# Side-chain swaps in a minibinder against a Clostridium GCN5-related N-acetyltransferase

The starting design was a helical minibinder of 66 residues, modelled against a GCN5-related N-acetyltransferase from Clostridium.

Target sequence: MHTRKMVKGDINKVIDIINRNYDEVMIGVHSKDVLDRFKKHNTFEDWEKQMKWKQIFVVEDNGKVIATGALANFGDNTYPKYYISNFFVKPENQNKGVGEILFKYILKLVRDSKVKFLHVPSSRNGIEFYKKMGFIEDSIQNDKLDEITWMTMNIS

Starting binder sequence: SAWAALFLVMDNREMFEEAKEHQKELEEGKLPDEKIQEFMKEYGLTREDWNAVAAAALVILRRFQQ

The binder sat mainly on helices 1 and 4. Helix 1 ran from the target's H30 and I148 towards its K54 and F74, while helix 4 reached the target's R37, F74 and W150. Helix 2 added contacts around the target's W53 and F74. All structures and effects here were computed rather than measured, with each effect judged from a predicted interface.

## Step 1: I60F

The binder's I60, on helix 4, rested against the target's F74 and was swapped for phenylalanine. The predicted effect was positive, and the swap was carried forward. F60 kept that contact and also reached the target's Y83 and W150, while the binder's R63 gained hydrogen bonds to the target backbone at I140 and Q141. The larger ring probably filled this aromatic patch more completely.

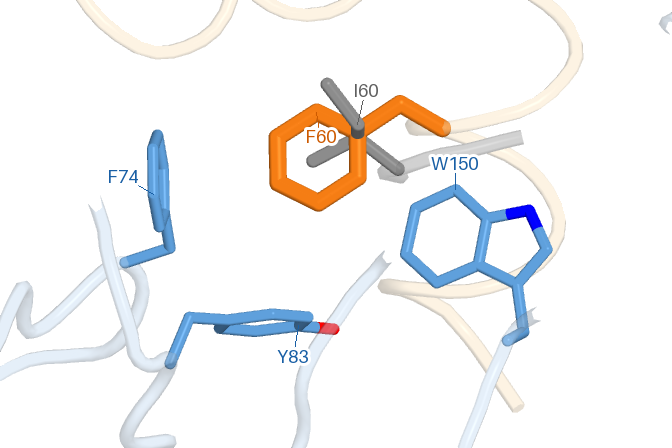
I60F beside the target's F74, Y83 and W150, with the old side chain gray, the new one orange and target residues blue. Only one of the repeated predictions is pictured each time, with dashes for its possible hydrogen bonds; the discussion ignores those that don't recur across predictions.

## Step 2: M10V/F60L

Two binder residues were made smaller: M10 on helix 1, which touched the target's F74, Y83 and P121, and F60, which touched F74, Y83 and W150. The pair was predicted to diminish binding greatly. No reliable bound arrangement emerged. Removing bulk from a shared patch may have left it underfilled, though neither swap was tested alone.

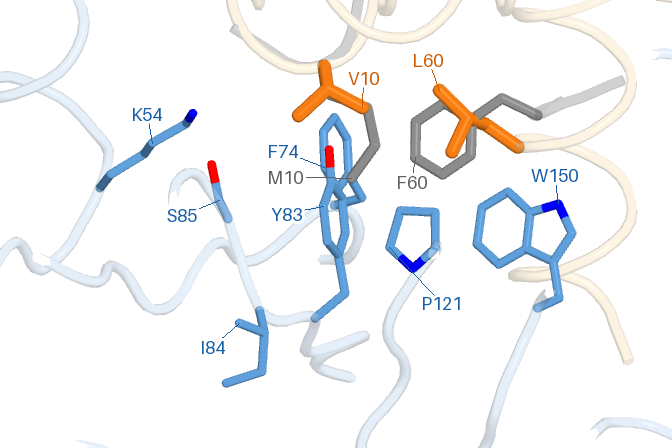
M10V/F60L with target residues including F74, Y83, P121 and W150.

## Step 3: D11M

On helix 1, D11 formed a salt bridge with the target's K54, hydrogen-bonded to N86 and touched Q50. Swapping it for methionine had a strongly negative predicted effect. The binder could no longer be placed with confidence, plausibly because an uncharged, hydrophobic side chain could not satisfy those polar partners.

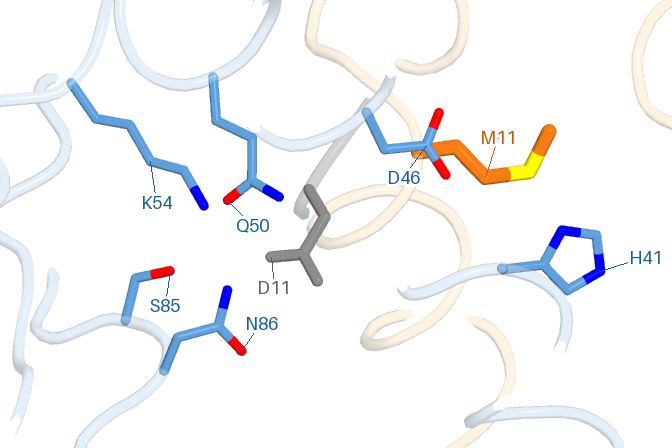
D11M laid onto the earlier design's pose, near the target's Q50, K54 and N86.

## Step 4: A4L/L6P

In helix 1, leucine replaced A4, beside the target's F38, and proline replaced L6, which lay against P121, I148 and W150. Predicted binding diminished sharply, and the binder's position became uncertain. Proline was the likelier cause, since it lacks the backbone hydrogen that helps hold a helix together, but the swaps were not separated.

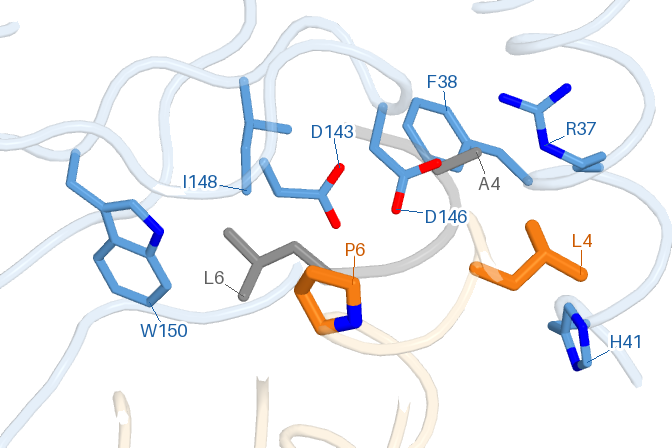
A4L/L6P with target residues including F38, I148 and W150.

## Step 5: V59H/F60L

This step changed neighbours on helix 4: V59, which contacted the target's D143 and W150, and F60, in the aromatic patch. The predicted effect was negative. Both new residues touched only W150, and the binder's R63 lost its bond to the target's Q141. Lost contact with F74 and Y83 offered one explanation, although the more polar histidine may also have fitted poorly.

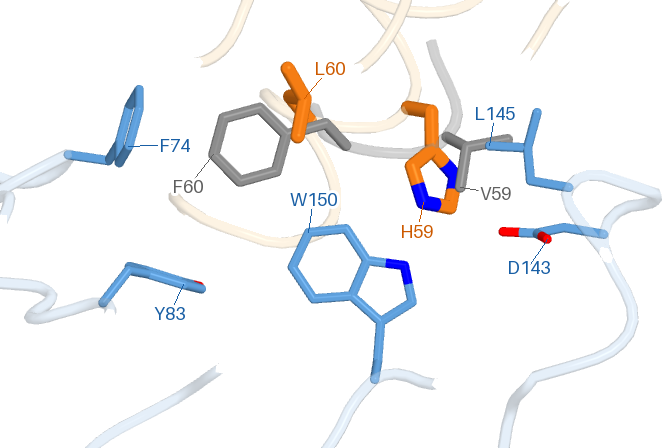
V59H/F60L near the target's F74, Y83, D143 and W150.

## Step 6: R13A

R13, on helix 2, lay against the target's W53 and hydrogen-bonded to the backbone of N73. Trimming it to alanine was predicted to diminish binding severely. No dependable pose remained, presumably because a methyl group could neither cover the tryptophan ring nor donate the bond.

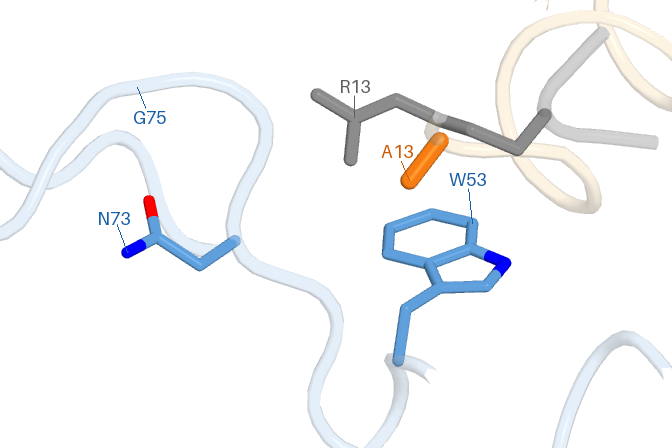
R13A with the target's W53, N73 and G75.

## Step 7: R13V

The same arginine, spanning the target's W53 and N73, was next swapped for valine. The predicted effect was again strongly negative, with no trustworthy placement. Valine probably lacked the reach as well as the hydrogen-bond donor, and its branched shape tends to suit helices poorly.

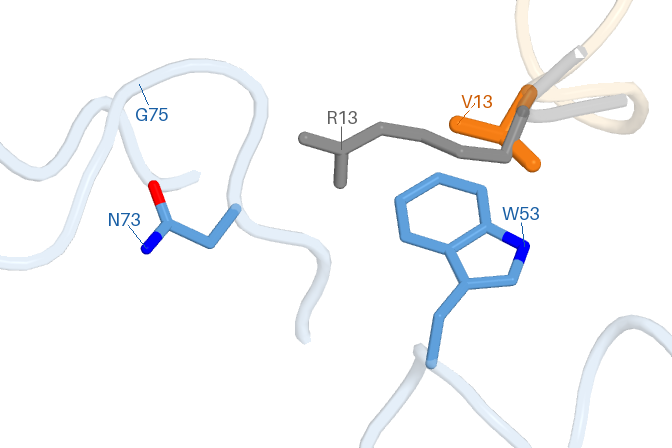
R13V with the target's W53, N73 and G75.

## Step 8: F64L

Near the end of helix 4, F64 touched the target's F74, G75 and K81, and its backbone hydrogen-bonded to K81. Leucine here was predicted to boost binding greatly, and it joined I60F in the best design so far. L64 kept the F74 and K81 interactions and exchanged G75 for Y83, while the binder's L6 gained contact with the target's L145. The smaller side chain may have nested more easily beside F60.

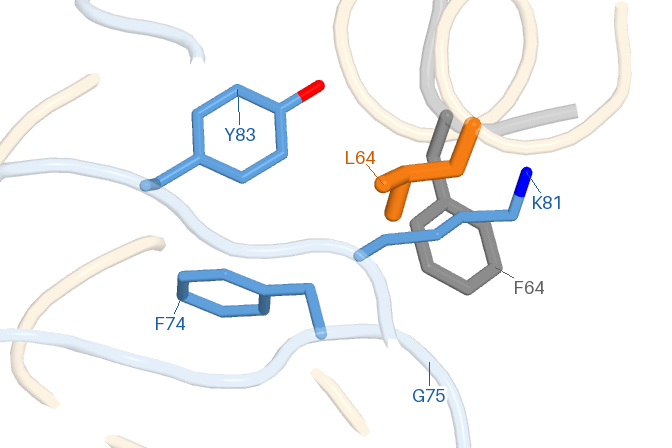
F64L among the target's F74, G75, K81 and Y83.

## Step 9: W3V/E48D

Valine replaced W3 on helix 1, which touched the target's Y22, M26, H30, S123, E147 and I148. Aspartate replaced E48 on helix 4, which only grazed the target's R37. The predicted effect was neutral, and the pair was not kept. V3 retained H30, E147 and I148 and picked up V34 and F38, perhaps offsetting the lost ring. D48 made no lasting contact.

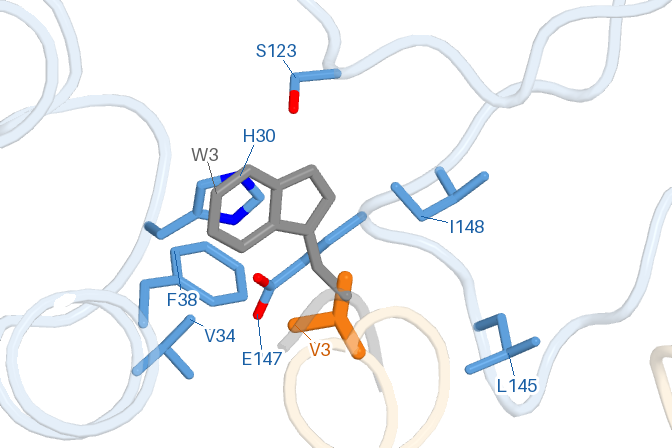
W3V near the target's H30, V34, F38, E147 and I148.

## Step 10: W3Y

W3, lying between the target's M26 and I148, was then swapped alone for tyrosine. Predicted binding was essentially unchanged, so tryptophan stayed. Y3 kept most of the contacts, trading the target's Y22 for F38, which suggested that either ring could cover this surface.

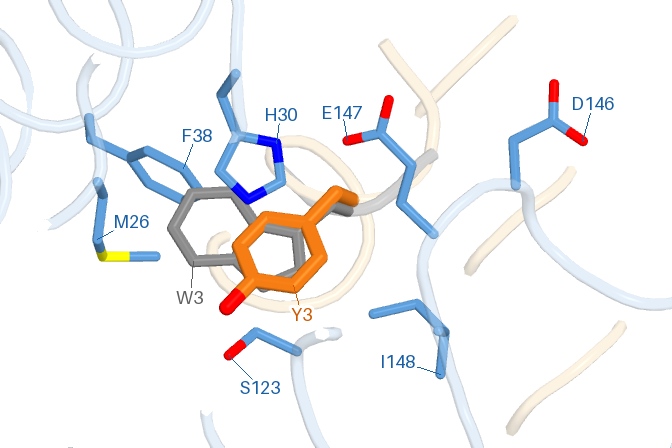
W3Y near the target's M26, H30, F38 and I148.

## Step 11: L64Q

The binder's L64, in contact with the target's F74, K81 and Y83, became glutamine. This swap was predicted to diminish binding. Q64 kept the backbone bond to K81 and still touched Y83, but lost its packing against F74 and K81. A polar amide probably suited this hydrophobic patch less well.

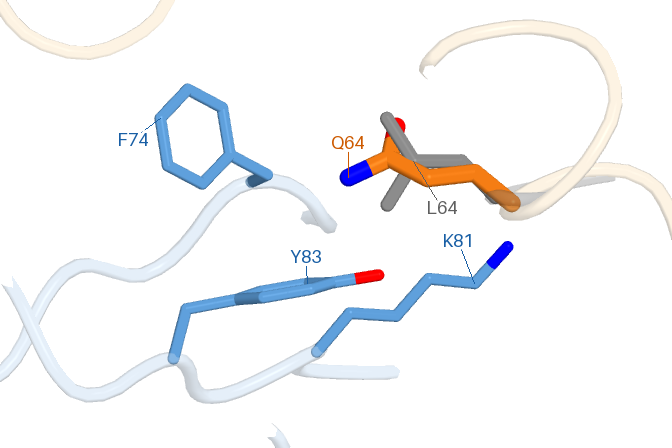
L64Q beside the target's F74, K81 and Y83.

## Step 12: A2I

At the start of helix 1, A2 touched the target's L145. Isoleucine in its place had no appreciable predicted effect and was not retained. I2 met the target's I148 instead, and the binder's L6 and V59 also lost L145, so the added bulk seemed merely to redistribute contacts.

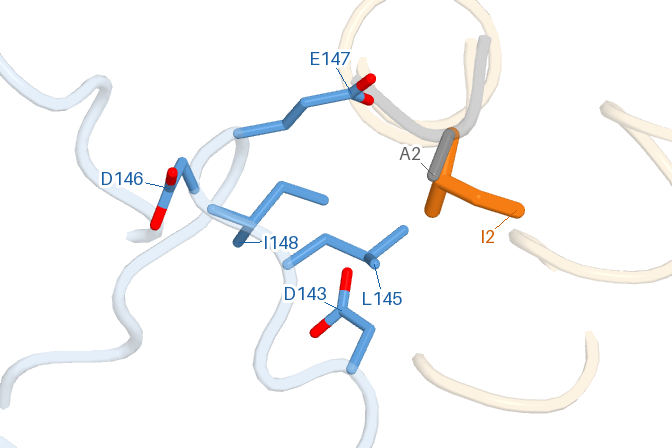
A2I near the target's L145, E147 and I148.

## Step 13: R13Y

Tyrosine took the place of R13, the binder's link to the target's W53 and N73. The predicted effect was negative, though milder than with alanine or valine. Y13 still lay against W53 but made no bond to N73. A large, flat side chain apparently did part of arginine's job.

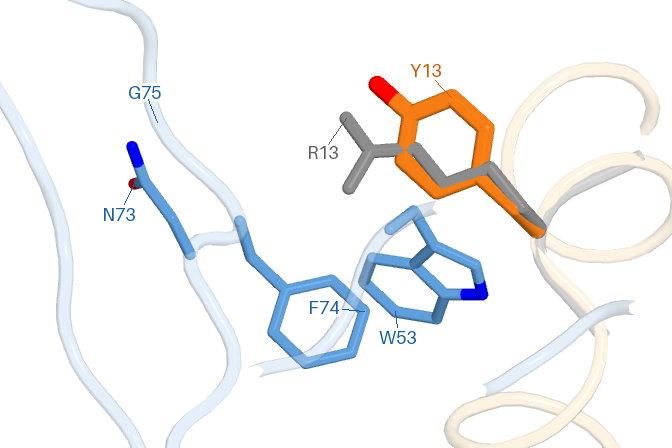
R13Y with the target's W53, N73, F74 and G75.

## Step 14: W3Q/M10L

Two helix 1 residues changed together: W3, with its broad contacts including the target's M26 and I148, and M10, which touched F74, Y83 and P121. Binding was predicted to diminish. Q3 hydrogen-bonded to the target's H30 and touched F38 and I148. L10 made a backbone bond to K54 but kept only F74 as a packing partner. Given the tolerance seen at position 3, leucine's shorter reach seemed the likelier cause, though this remained untested.

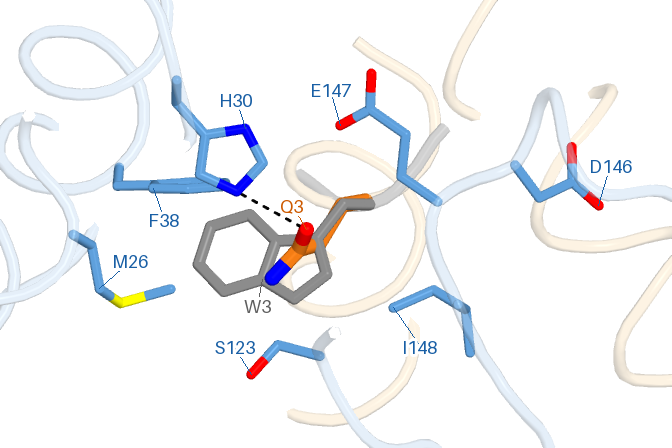
W3Q near the target's M26, H30, F38 and I148.

## Step 15: W3L/R63L

Leucine replaced both W3, on the target's M26 and I148 surface, and R63 on helix 4. That arginine formed a salt bridge with the target's D138, bonded to the backbone of I140 and Q141 and touched W150. The predicted effect was negligible, and neither swap was kept. L3 touched M26, S123 and I148 and made a backbone bond to E147, while L63 retained only W150. The contacts did not explain why losing so much polar bonding cost so little.

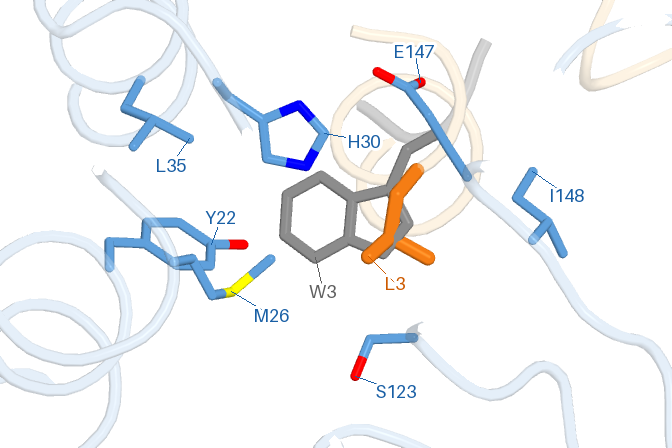
W3L near the target's M26, S123, E147 and I148.

## Step 16: D33E

D33, on helix 3, had no persistent contact with the target and was lengthened to glutamate. Predicted binding stayed level, and the swap was set aside. E33 likewise made no stable contact and carried the same charge, which probably accounted for the result.

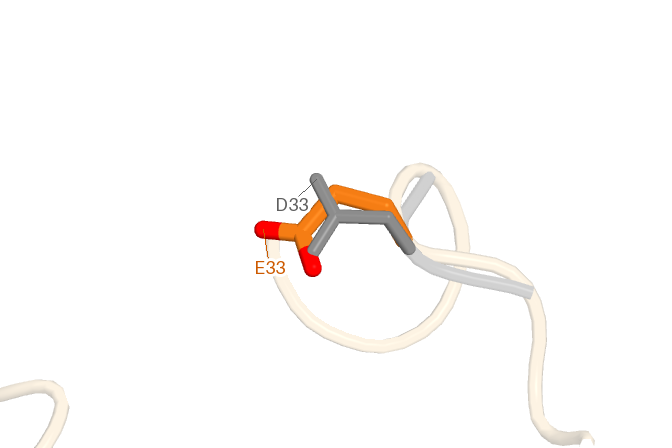
D33E, with no target residue close enough to be drawn.

## Step 17: A4L/F7Q

On helix 1, leucine replaced A4, which now only brushed the target's V34 and F38, and glutamine replaced F7, which rested on F38. The pair was predicted to boost binding and was carried forward. L4 reached the target's Y22, H30, L35 and F38, taking over Y22 and H30 from the binder's W3. Q7 merely skimmed the target's P121, and the binder's S1 gained a hydrogen bond to H30. Better filling by L4 was a plausible reason, though neither swap was isolated. The result also pointed further towards proline as the problem in step 4.

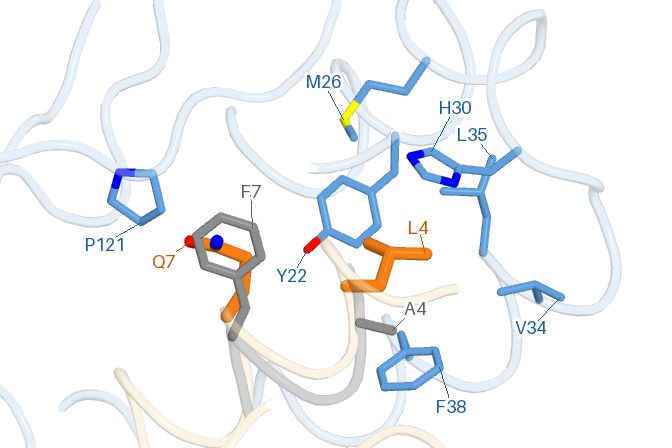
A4L/F7Q with target residues including Y22, H30, L35, F38 and P121.

## The design carrying A4L/F7Q/I60F/F64L

The best design overall combined these four swaps. Together they were predicted to boost binding greatly over the start, and the interface was modelled with confidence.

Final binder sequence: SAWLALQLVMDNREMFEEAKEHQKELEEGKLPDEKIQEFMKEYGLTREDWNAVAAAALVFLRRLQQ

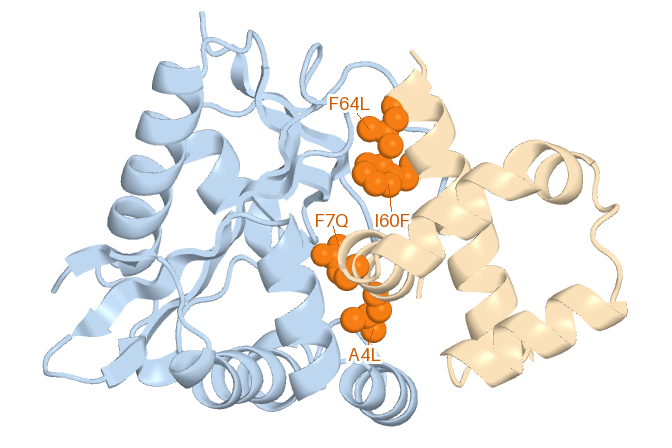
The whole final complex, with the target pale blue, the binder pale orange and side chains that differ from the start as orange spheres.

## What the predictions favored

At the target's aromatic patch of F74, Y83 and W150, the predictions favored well-fitted hydrophobic side chains. Phenylalanine outperformed isoleucine at binder position 60, whereas leucine outperformed both phenylalanine and glutamine at 64. Paired swaps also supported keeping M10 and V59, and placing L4, accompanied by Q7, against the target's Y22, H30, L35 and F38.

Two charged binder residues appeared to anchor the interface: D11, facing the target's K54 and N86, and R13, able both to cover the target's W53 and to bond to N73. Binder positions 2, 3 and 33 were more forgiving, as were 48 and 63 within the pairs tried. The predictions argued against a hydrophobic replacement for D11, a short side chain at 13 and, less directly, smaller residues at 10 and 60 or a proline within helix 1.